Editing a nanobody against DNA polymerase III subunit chi

Our target is DNA polymerase III subunit chi from Alteromonadaceae: MPQVIFYQLTSSDNGVAGRASEVIASAFANKQKISVLCDTQAQAEEVDELLWQLPADRFVPHNLFGEGPQSGTPVEICWRPEQVARRQMVVNVGSGMVPSPNQHRQIIDFVPVDENAKQAARVRYKNYQQAGCNMQFKSA

Our starting nanobody, numbered sequentially along the chain, is: QLQLVESGGGLVQAGGSMRLSCAASRNIVGFSVGWHRQAPGKQRELVAKIYETITTYADSVKGRFTISRDNTKNTVYLQMNSLKVEDTAVYYCAAIDYERLAGYWGQGTQVTVSS

Predicted starting complex, target first:
């Protein structure tokens, strides 16, 4: 059963990408391989740039889909669902549900502060739950 | 340990051209290498990068800028044509060593485009 963890953001967060970088760094420290799913290539490029800078005290190896070694690096950033490899963890910074959630052990998702984006997150939560995922919330 | 040294920046009139160079202190075959820029008061943004033969460009520079590499000189170039005042920024060379899982930044070179 996949675990789906929703992190609730506050106005003090640097948005979804900022909070995601902290989760990604923690997972990398625990030797996990991660896919990051974005809505667009532009958003993926923003996450790529952010990971050059965060966390401030270490470098998290990462690549955009289509770049890097054949097997990828520990953090691969995607912007189309078909680009997502069968990795144990997916970090979803996009607006849609991670497809085929049963292919992963862990999915990280977010509840943004914006009310419209919050409603989209509620829809994703319900869809994961209906797919049989184990749901969890964590505060920021 | 990799050092990246940018050169070729300076002052140029709008509509002009300029070529930036990023000289690496050792072999960069297999690295992802690229250019980022930061205008005053703005966030640093990707301009272009190259991995093997694959190139990626920001939408704002497509058709005007070309990234290339010469592995025999351990150097990556950014050819900037049809320059606009909005291209004014500090341009940074960056590289990812996928074998050692390490990233490197150069010190940056100023590009100023005058109207």
């Amino acid at each position: 059963m996949p675990q789906v963890i929703f992190y609730q953001l506050t106005s003090s967060d640097n948005g979804v990408a900022g909070r995601a970088s902290e989760v990604i760094a923690s997972a990398f420290a625990n030797k996990q391989k991660i896919s990051v799913l974005c809505d667009t290539q532009a958003q993926a490029e923003e996450v790529d740039e952010l990971l050059w800078q965060l966390p401030a005290d270490r470098f998290v190896p990462h690549n955009l889909f289509g770049e890097g070694p054949q097997s990828g690096t520990p953090v691969e950033i995607c912007w189309r669902p078909e680009q997502v490899a069968r990795r144990q963890m997916v970090v979803n910074v996009g607006s849609g549900m991670v497809p085929s959630p049963n292919q992963h052990r862990q999915i990280i998702d977010f509840v943004p502060v914006d009310e419209n984006a919050k409603q989209a997150a509620r829809v994703r939560y319900k869809n994961y739950q209906q797919a049989g995922c184990n749901m969890q919330f964590k505060s920021a | 340990q990799l050092q990246l040294v940018e050169s070729g920046g300076g002052l140029v009139q709008a509509g002009g051209s300029m070529r930036l160079s990023c000289a690496a202190s050792r072999n960069i075959v297999g690295f992802s290498v690229g250019w980022h820029r930061q205008a005053p008061g703005k966030q640093r943004e990707l301009v272009a990068k190259i991995y093997e033969t694959i190139t990626t460009y920001a939408d704002s520079v497509k058709g005007r800028f070309t990234i290339s590499r010469d592995n025999t000189k351990n150097t990556v170039y950014l050819q900037m044509n049809s320059l606009k005042v909005e291209d004014t920024a500090v341009y940074y060379c960056a590289a990812i060593d996928y074998e050692r899982l390490a990233g490197y930044w150069g010190q940056g070179t100023q590009v100023t485009v005058s109207s």

Every structure here is a computer model, and every binding outcome is predicted from those models rather than measured.

We begin with G103L in the binder's CDR3, where the glycine only grazes target W52 and F59. For the G103L variant, the interface is predicted to bind far better, and it becomes the incumbent, our best design so far. The leucine rests against both aromatic rings, probably covering hydrophobic surface that glycine leaves open. Framework contacts shift too: binder H36 takes over from W105 against target W52.

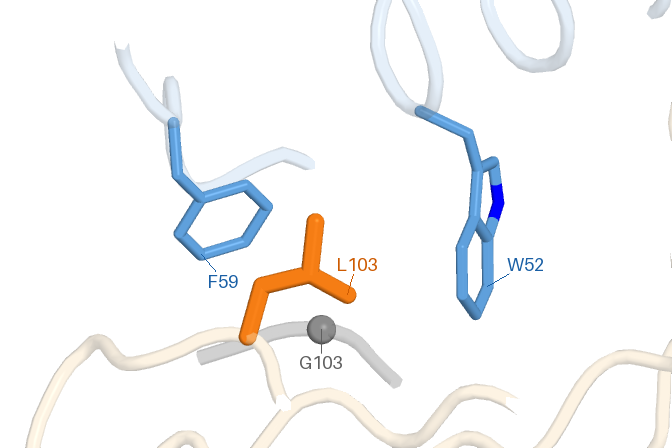
G103L is shown with target W52 and F59, the old residue in gray, the new in orange and the target in blue. Here and below, any dashes link polar atoms that lie close in one sampled model; only those that persist from model to model count as bonds in the text.

Next is Y98W, at a CDR3 tyrosine that starts out against target G68, P69 and T73. The predicted binding outcome, compared with the incumbent, is a large loss. The variant has no reliable placement on the target, so we can only suspect that the larger ring fits poorly.

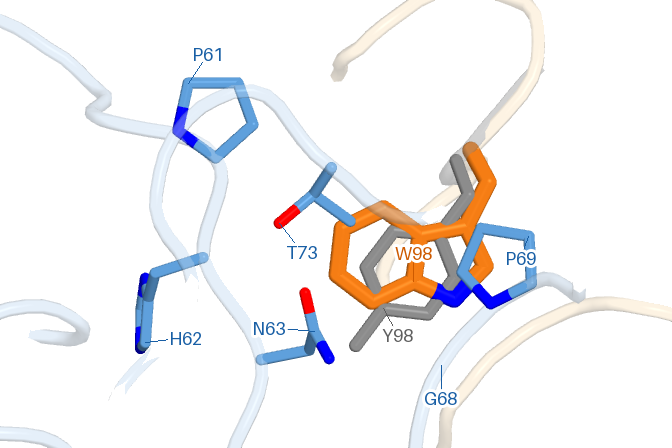
Y98W is shown with target G68, P69 and T73.

Now take K49N in CDR2. This lysine forms salt bridges with target D48 and E67 and leans on W52. When you put K49N into the binder, predicted affinity falls sharply. No dependable complex emerges, but a short, neutral asparagine is unlikely to replace a positive charge that reaches both acids.

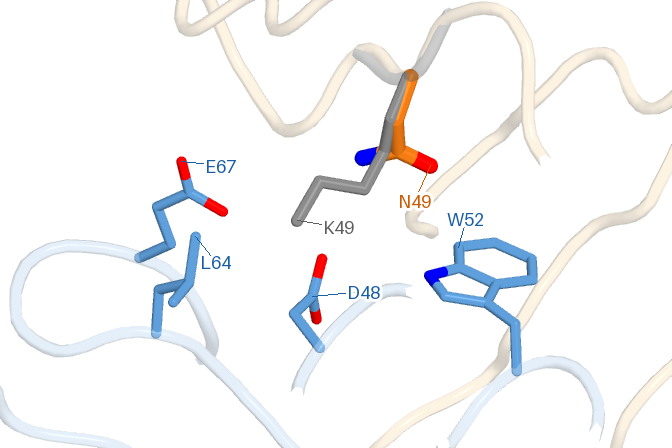
K49N is overlaid on the earlier pose, near target D48, W52 and E67.

Staying in CDR2, we combine T53S, T56R and A58R. Binder T56 brushes target E45 and E67, while the other two have no lasting contact. For this variant, the modelled interface binds better, and all three edits enter the incumbent. R56 pairs with target E45 and E67 and touches L64, R58 pairs with target E49, and S53 stays unengaged. Positive charge plausibly suits this acidic patch, though this step cannot divide the credit.

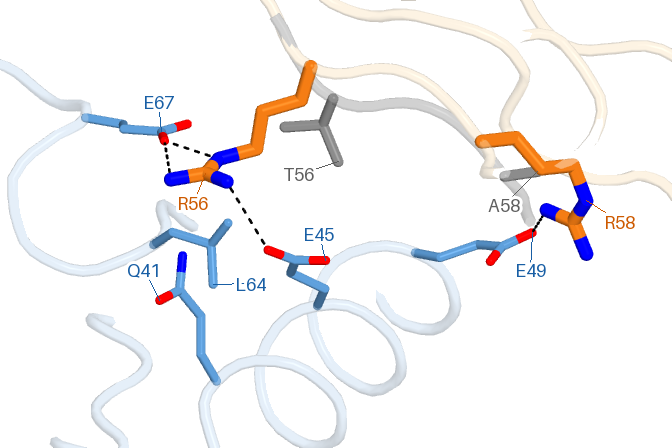
T56R and A58R are shown with target E45, E49, L64 and E67.

Then come R56L, R58Y and Y98L. The arginines hold those salt bridges, and Y98 touches target N63, P69 and T73 and hydrogen-bonds to the H62 backbone. Against the incumbent, the computed binding outcome is a heavy loss. L56 touches target E45, Y58 meets E49 and hydrogen-bonds to D48, and L98 lies against E67, G68 and T73. These contacts apparently cannot make up for the lost charge pairs, the lost ring at position 98, or both.

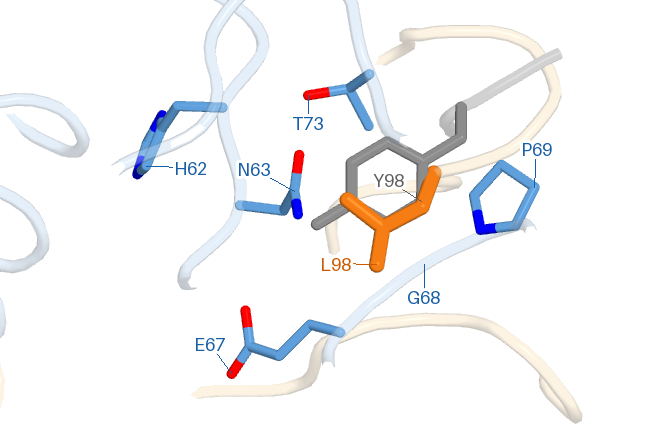
Y98L is shown with target H62, N63, E67, G68, P69 and T73.

Consider S32R, R56T and L103G. In CDR1, S32 skims target W52; R56 bridges to target E45 and E67, and L103 covers W52 and F59. With these edits in the binder, expected affinity falls. R32 pairs with target D48 and E67, but binder K49 loses its bridge to D48, and T56 and G103 hardly reach the target. Removing the leucine is a likely cost, and R32 may compete with K49.

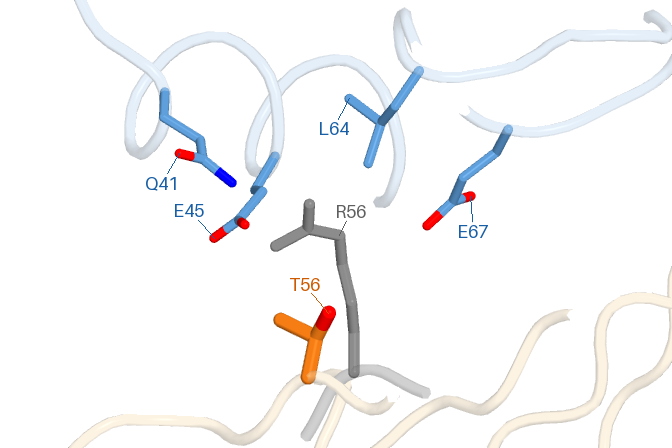
R56T is shown with target Q41, E45, L64 and E67.

The next step joins R56K with A94Y and L101H in CDR3. R56 has its acidic partners, A94 sits on target W52, and L101 lies against target P61 and P74. For this variant, the interface is predicted to bind far worse. Its position is too uncertain to read contacts from. A tyrosine may crowd target W52, but the edits cannot be separated.

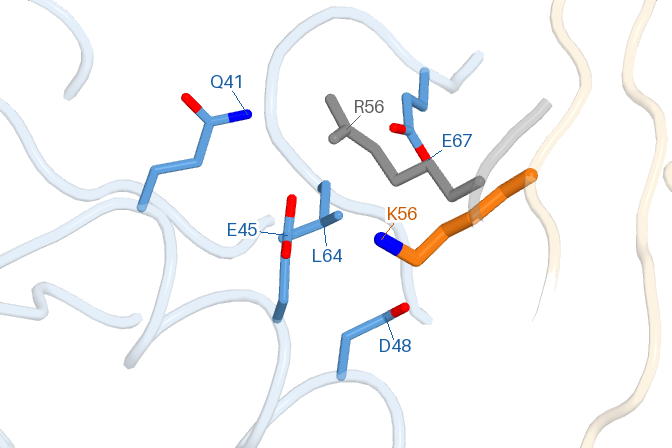
R56K is shown with target E45, D48, L64 and E67.

What about R56T alone? It removes the arginine that bridges to target E45 and E67 and touches L64. Relative to the incumbent, the predicted binding outcome is a gain, and we carry it forward. The threonine rests on target E45, and binder K49 returns to target W52. Perhaps the long arginine disturbs that lysine, so its salt bridges are a poor bargain. The earlier CDR2 gain therefore traces to T53S or A58R, more likely A58R, which contacts the target.

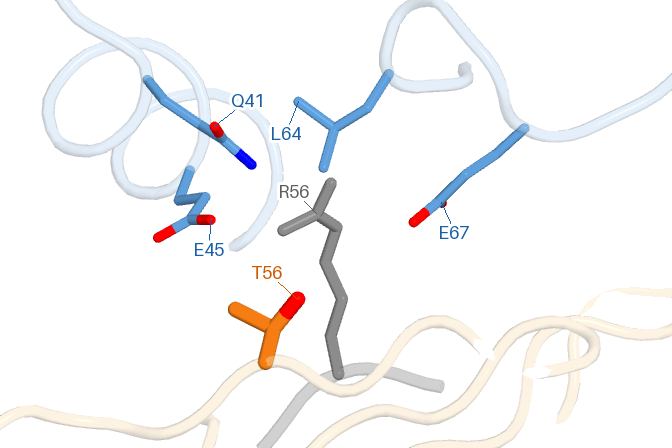
R56T appears beside target Q41, E45, L64 and E67.

Now we try S32K, Y51F and R100D. S32 grazes target W52 and E67, and R100 in CDR3 has no regular partner. Y51 in CDR2 lies on target E67 and G68 and hydrogen-bonds to the G68 backbone. When you make these edits, predicted affinity falls. K32 reaches target W52 as binder K49 leaves it, F51 adds target P69 but lacks the hydrogen bond, and D100 stays free. Either the lost bond or the lost lysine contact could matter.

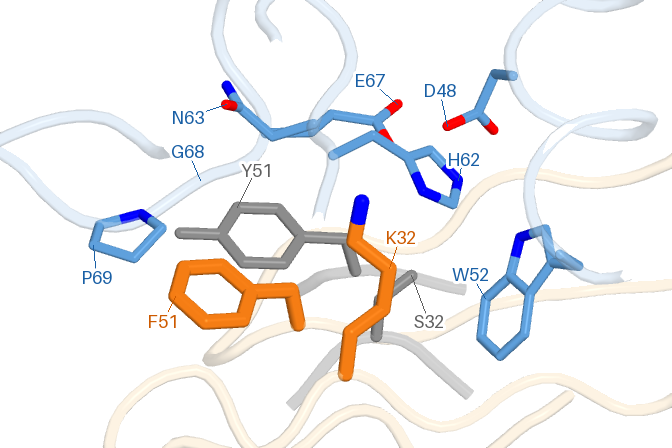
Y51F and S32K are shown with target W52, E67, G68 and P69.

Next are S32Y, T56V and Y98L. S32 is scarcely engaged, T56 touches target E45, and Y98 spans target N63, G68, P69 and T73. For this variant, the computed interface binds far worse. The nanobody docks differently, with Y32 on target F59, P61 and the H62 backbone, V56 on W52 and E67, and L98 on F28 and P74. The new contacts seem to come at the expense of the original arrangement.

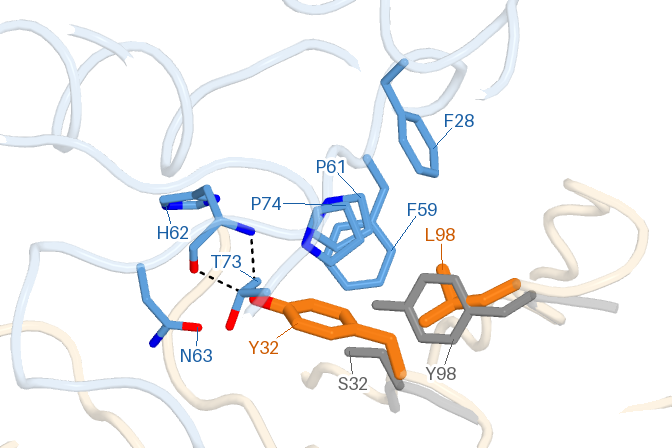
Y98L and S32Y are shown near target F28, F59, P61, H62 and P74, with the old binder overlaid on the new pose.

We turn to S32F, R58Y and I96W. Besides the lightly engaged serine, these replace the bridge to target E49 and a CDR3 isoleucine lying on target W52 and F59. The predicted binding outcome, set against the incumbent, is a large loss. No trustworthy docking results, so crowding by three aromatic rings and the missing salt bridge remain guesses.

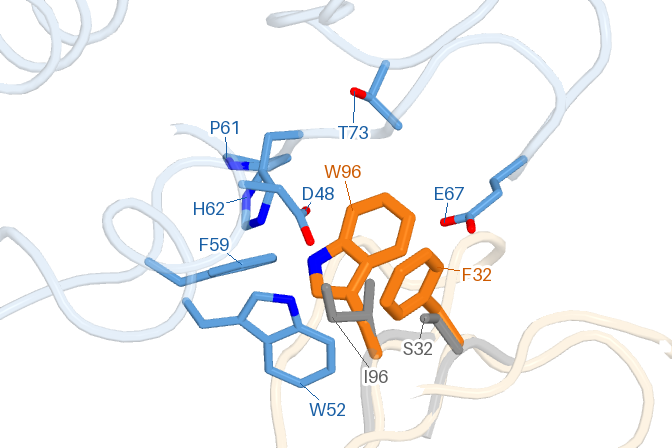
I96W and S32F are overlaid on the earlier pose, near target W52, F59 and E67.

Here Y98W returns, on the present incumbent, whose tyrosine meets target N63, G68, P69 and T73. When you put it in, modelled affinity falls steeply. The tryptophan keeps target P69 and T73 but trades N63 and G68 for P61 and H62, while binder Y51 loses its backbone hydrogen bond to G68. The larger ring seems to unsettle its neighbour's grip on this loop.

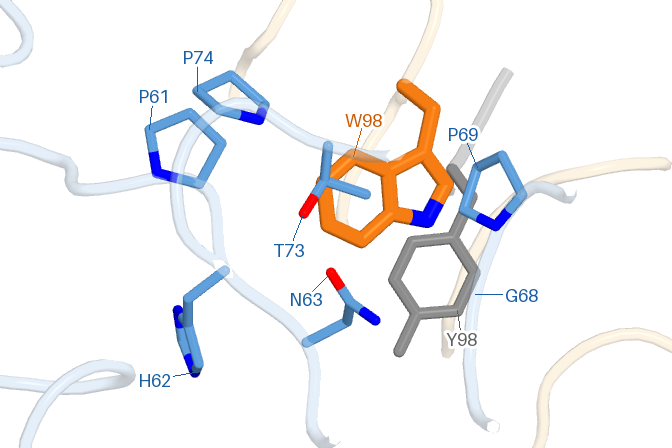
Y98W is shown with target P61, H62, N63, G68, P69 and T73.

Now I96M changes the isoleucine on target W52 and F59. For the I96M variant, the interface is expected to bind worse. Methionine keeps both partners and extends to target P61 and H62, yet binder K49 leaves W52 and binder Y51 again loses its hydrogen bond. A compact, branched side chain may better preserve the surrounding fit.

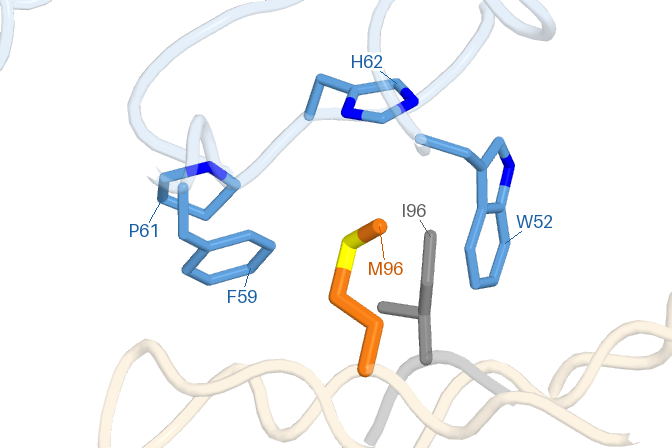
I96M is shown with target W52, F59, P61 and H62.

Take Y51F by itself, at the tyrosine that lies on target E67 and G68 and bonds to the G68 backbone. Compared with the incumbent, the predicted binding outcome is a loss. Phenylalanine keeps both ring contacts and nothing else shifts, which points to the hydroxyl and its hydrogen bond as the missing piece.

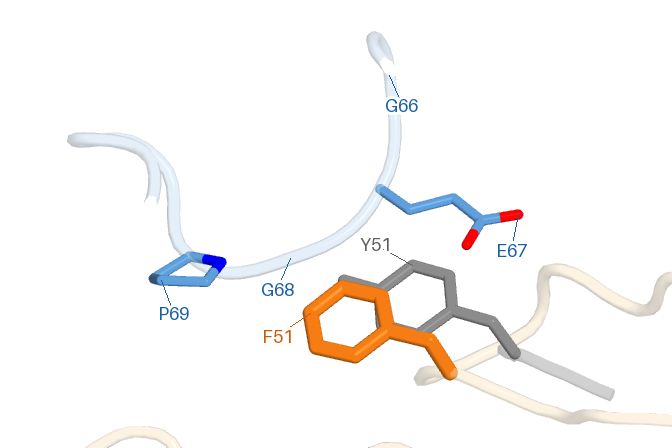
Y51F is shown with target G66, E67, G68 and P69.

In CDR3 we combine I96M, L101E and L103G. I96 and L103 share target W52 and F59, and L101 touches target P61. When these go into the binder, computed affinity falls. M96 again extends to target P61 and H62, E101 meets F28 and P61, and G103 only skims W52 and F59. Thinner hydrophobic cover is a plausible cause, although I96M is already unfavorable alone.

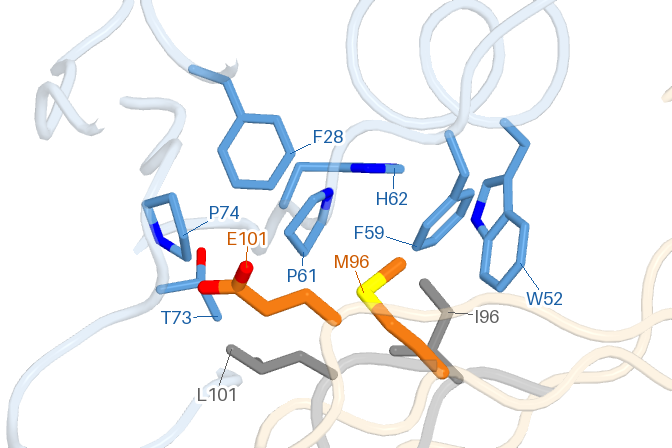
I96M and L101E are shown with target F28, W52, F59, P61 and H62.

Then we have R58H, A94Q and Y98W. R58 pairs with target E49, A94 sits on W52, and Y98 spans N63, G68, P69 and T73. For this variant, the interface is predicted to bind far worse. The complex is too uncertain for contacts to explain why. Y98W is costly by itself, so we learn little about the other two edits.

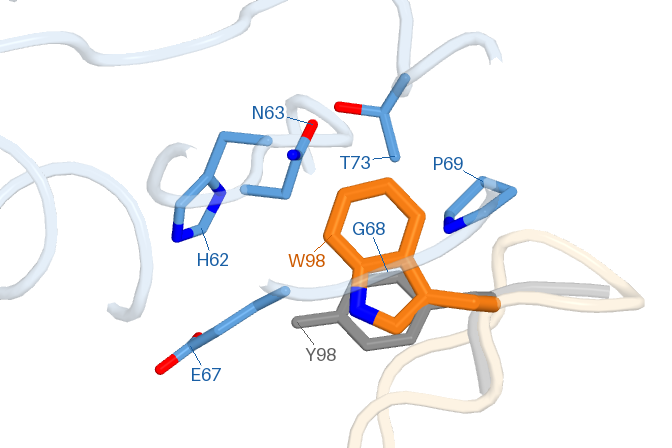
Y98W is overlaid on the earlier pose, near target N63, G68, P69 and T73.

The best design overall carries T53S, A58R and G103L, has a confidently modelled interface, and is predicted to bind far better than the start: QLQLVESGGGLVQAGGSMRLSCAASRNIVGFSVGWHRQAPGKQRELVAKIYESITTYRDSVKGRFTISRDNTKNTVYLQMNSLKVEDTAVYYCAAIDYERLALYWGQGTQVTVSS

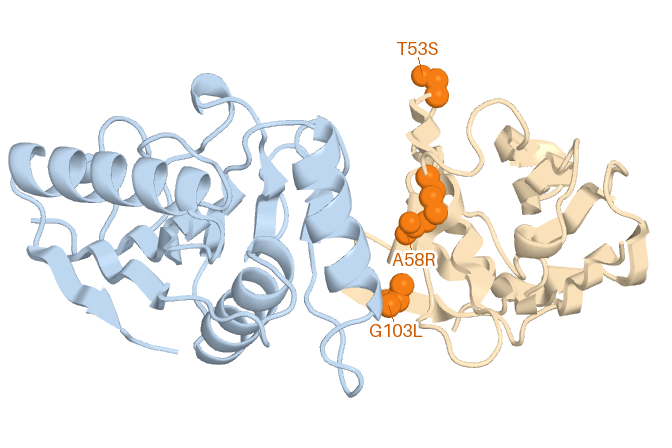
The final complex shows the target in pale blue and the binder in pale orange, with side chains changed from the start as orange spheres.

So what does this target want? The predictions favor hydrophobic cover for its W52 and F59, most clearly from leucine at binder position 103, alongside isoleucine at 96 and probably a small residue at 94. For the target's acids, they favor binder K49 reaching D48 and E67, and probably binder R58 reaching E49. Along the target loop around G68, they favor tyrosines at binder positions 51 and 98, the first apparently for its hydroxyl and the second for its fit.

The predictions argue against glycine at binder position 103, asparagine at 49, phenylalanine at 51, methionine at 96 and tryptophan at 98, and they prefer threonine to arginine at 56. On this surface, a longer side chain that gains contacts of its own can still lower predicted affinity, so watch what happens to binder K49 and Y51 whenever you add one.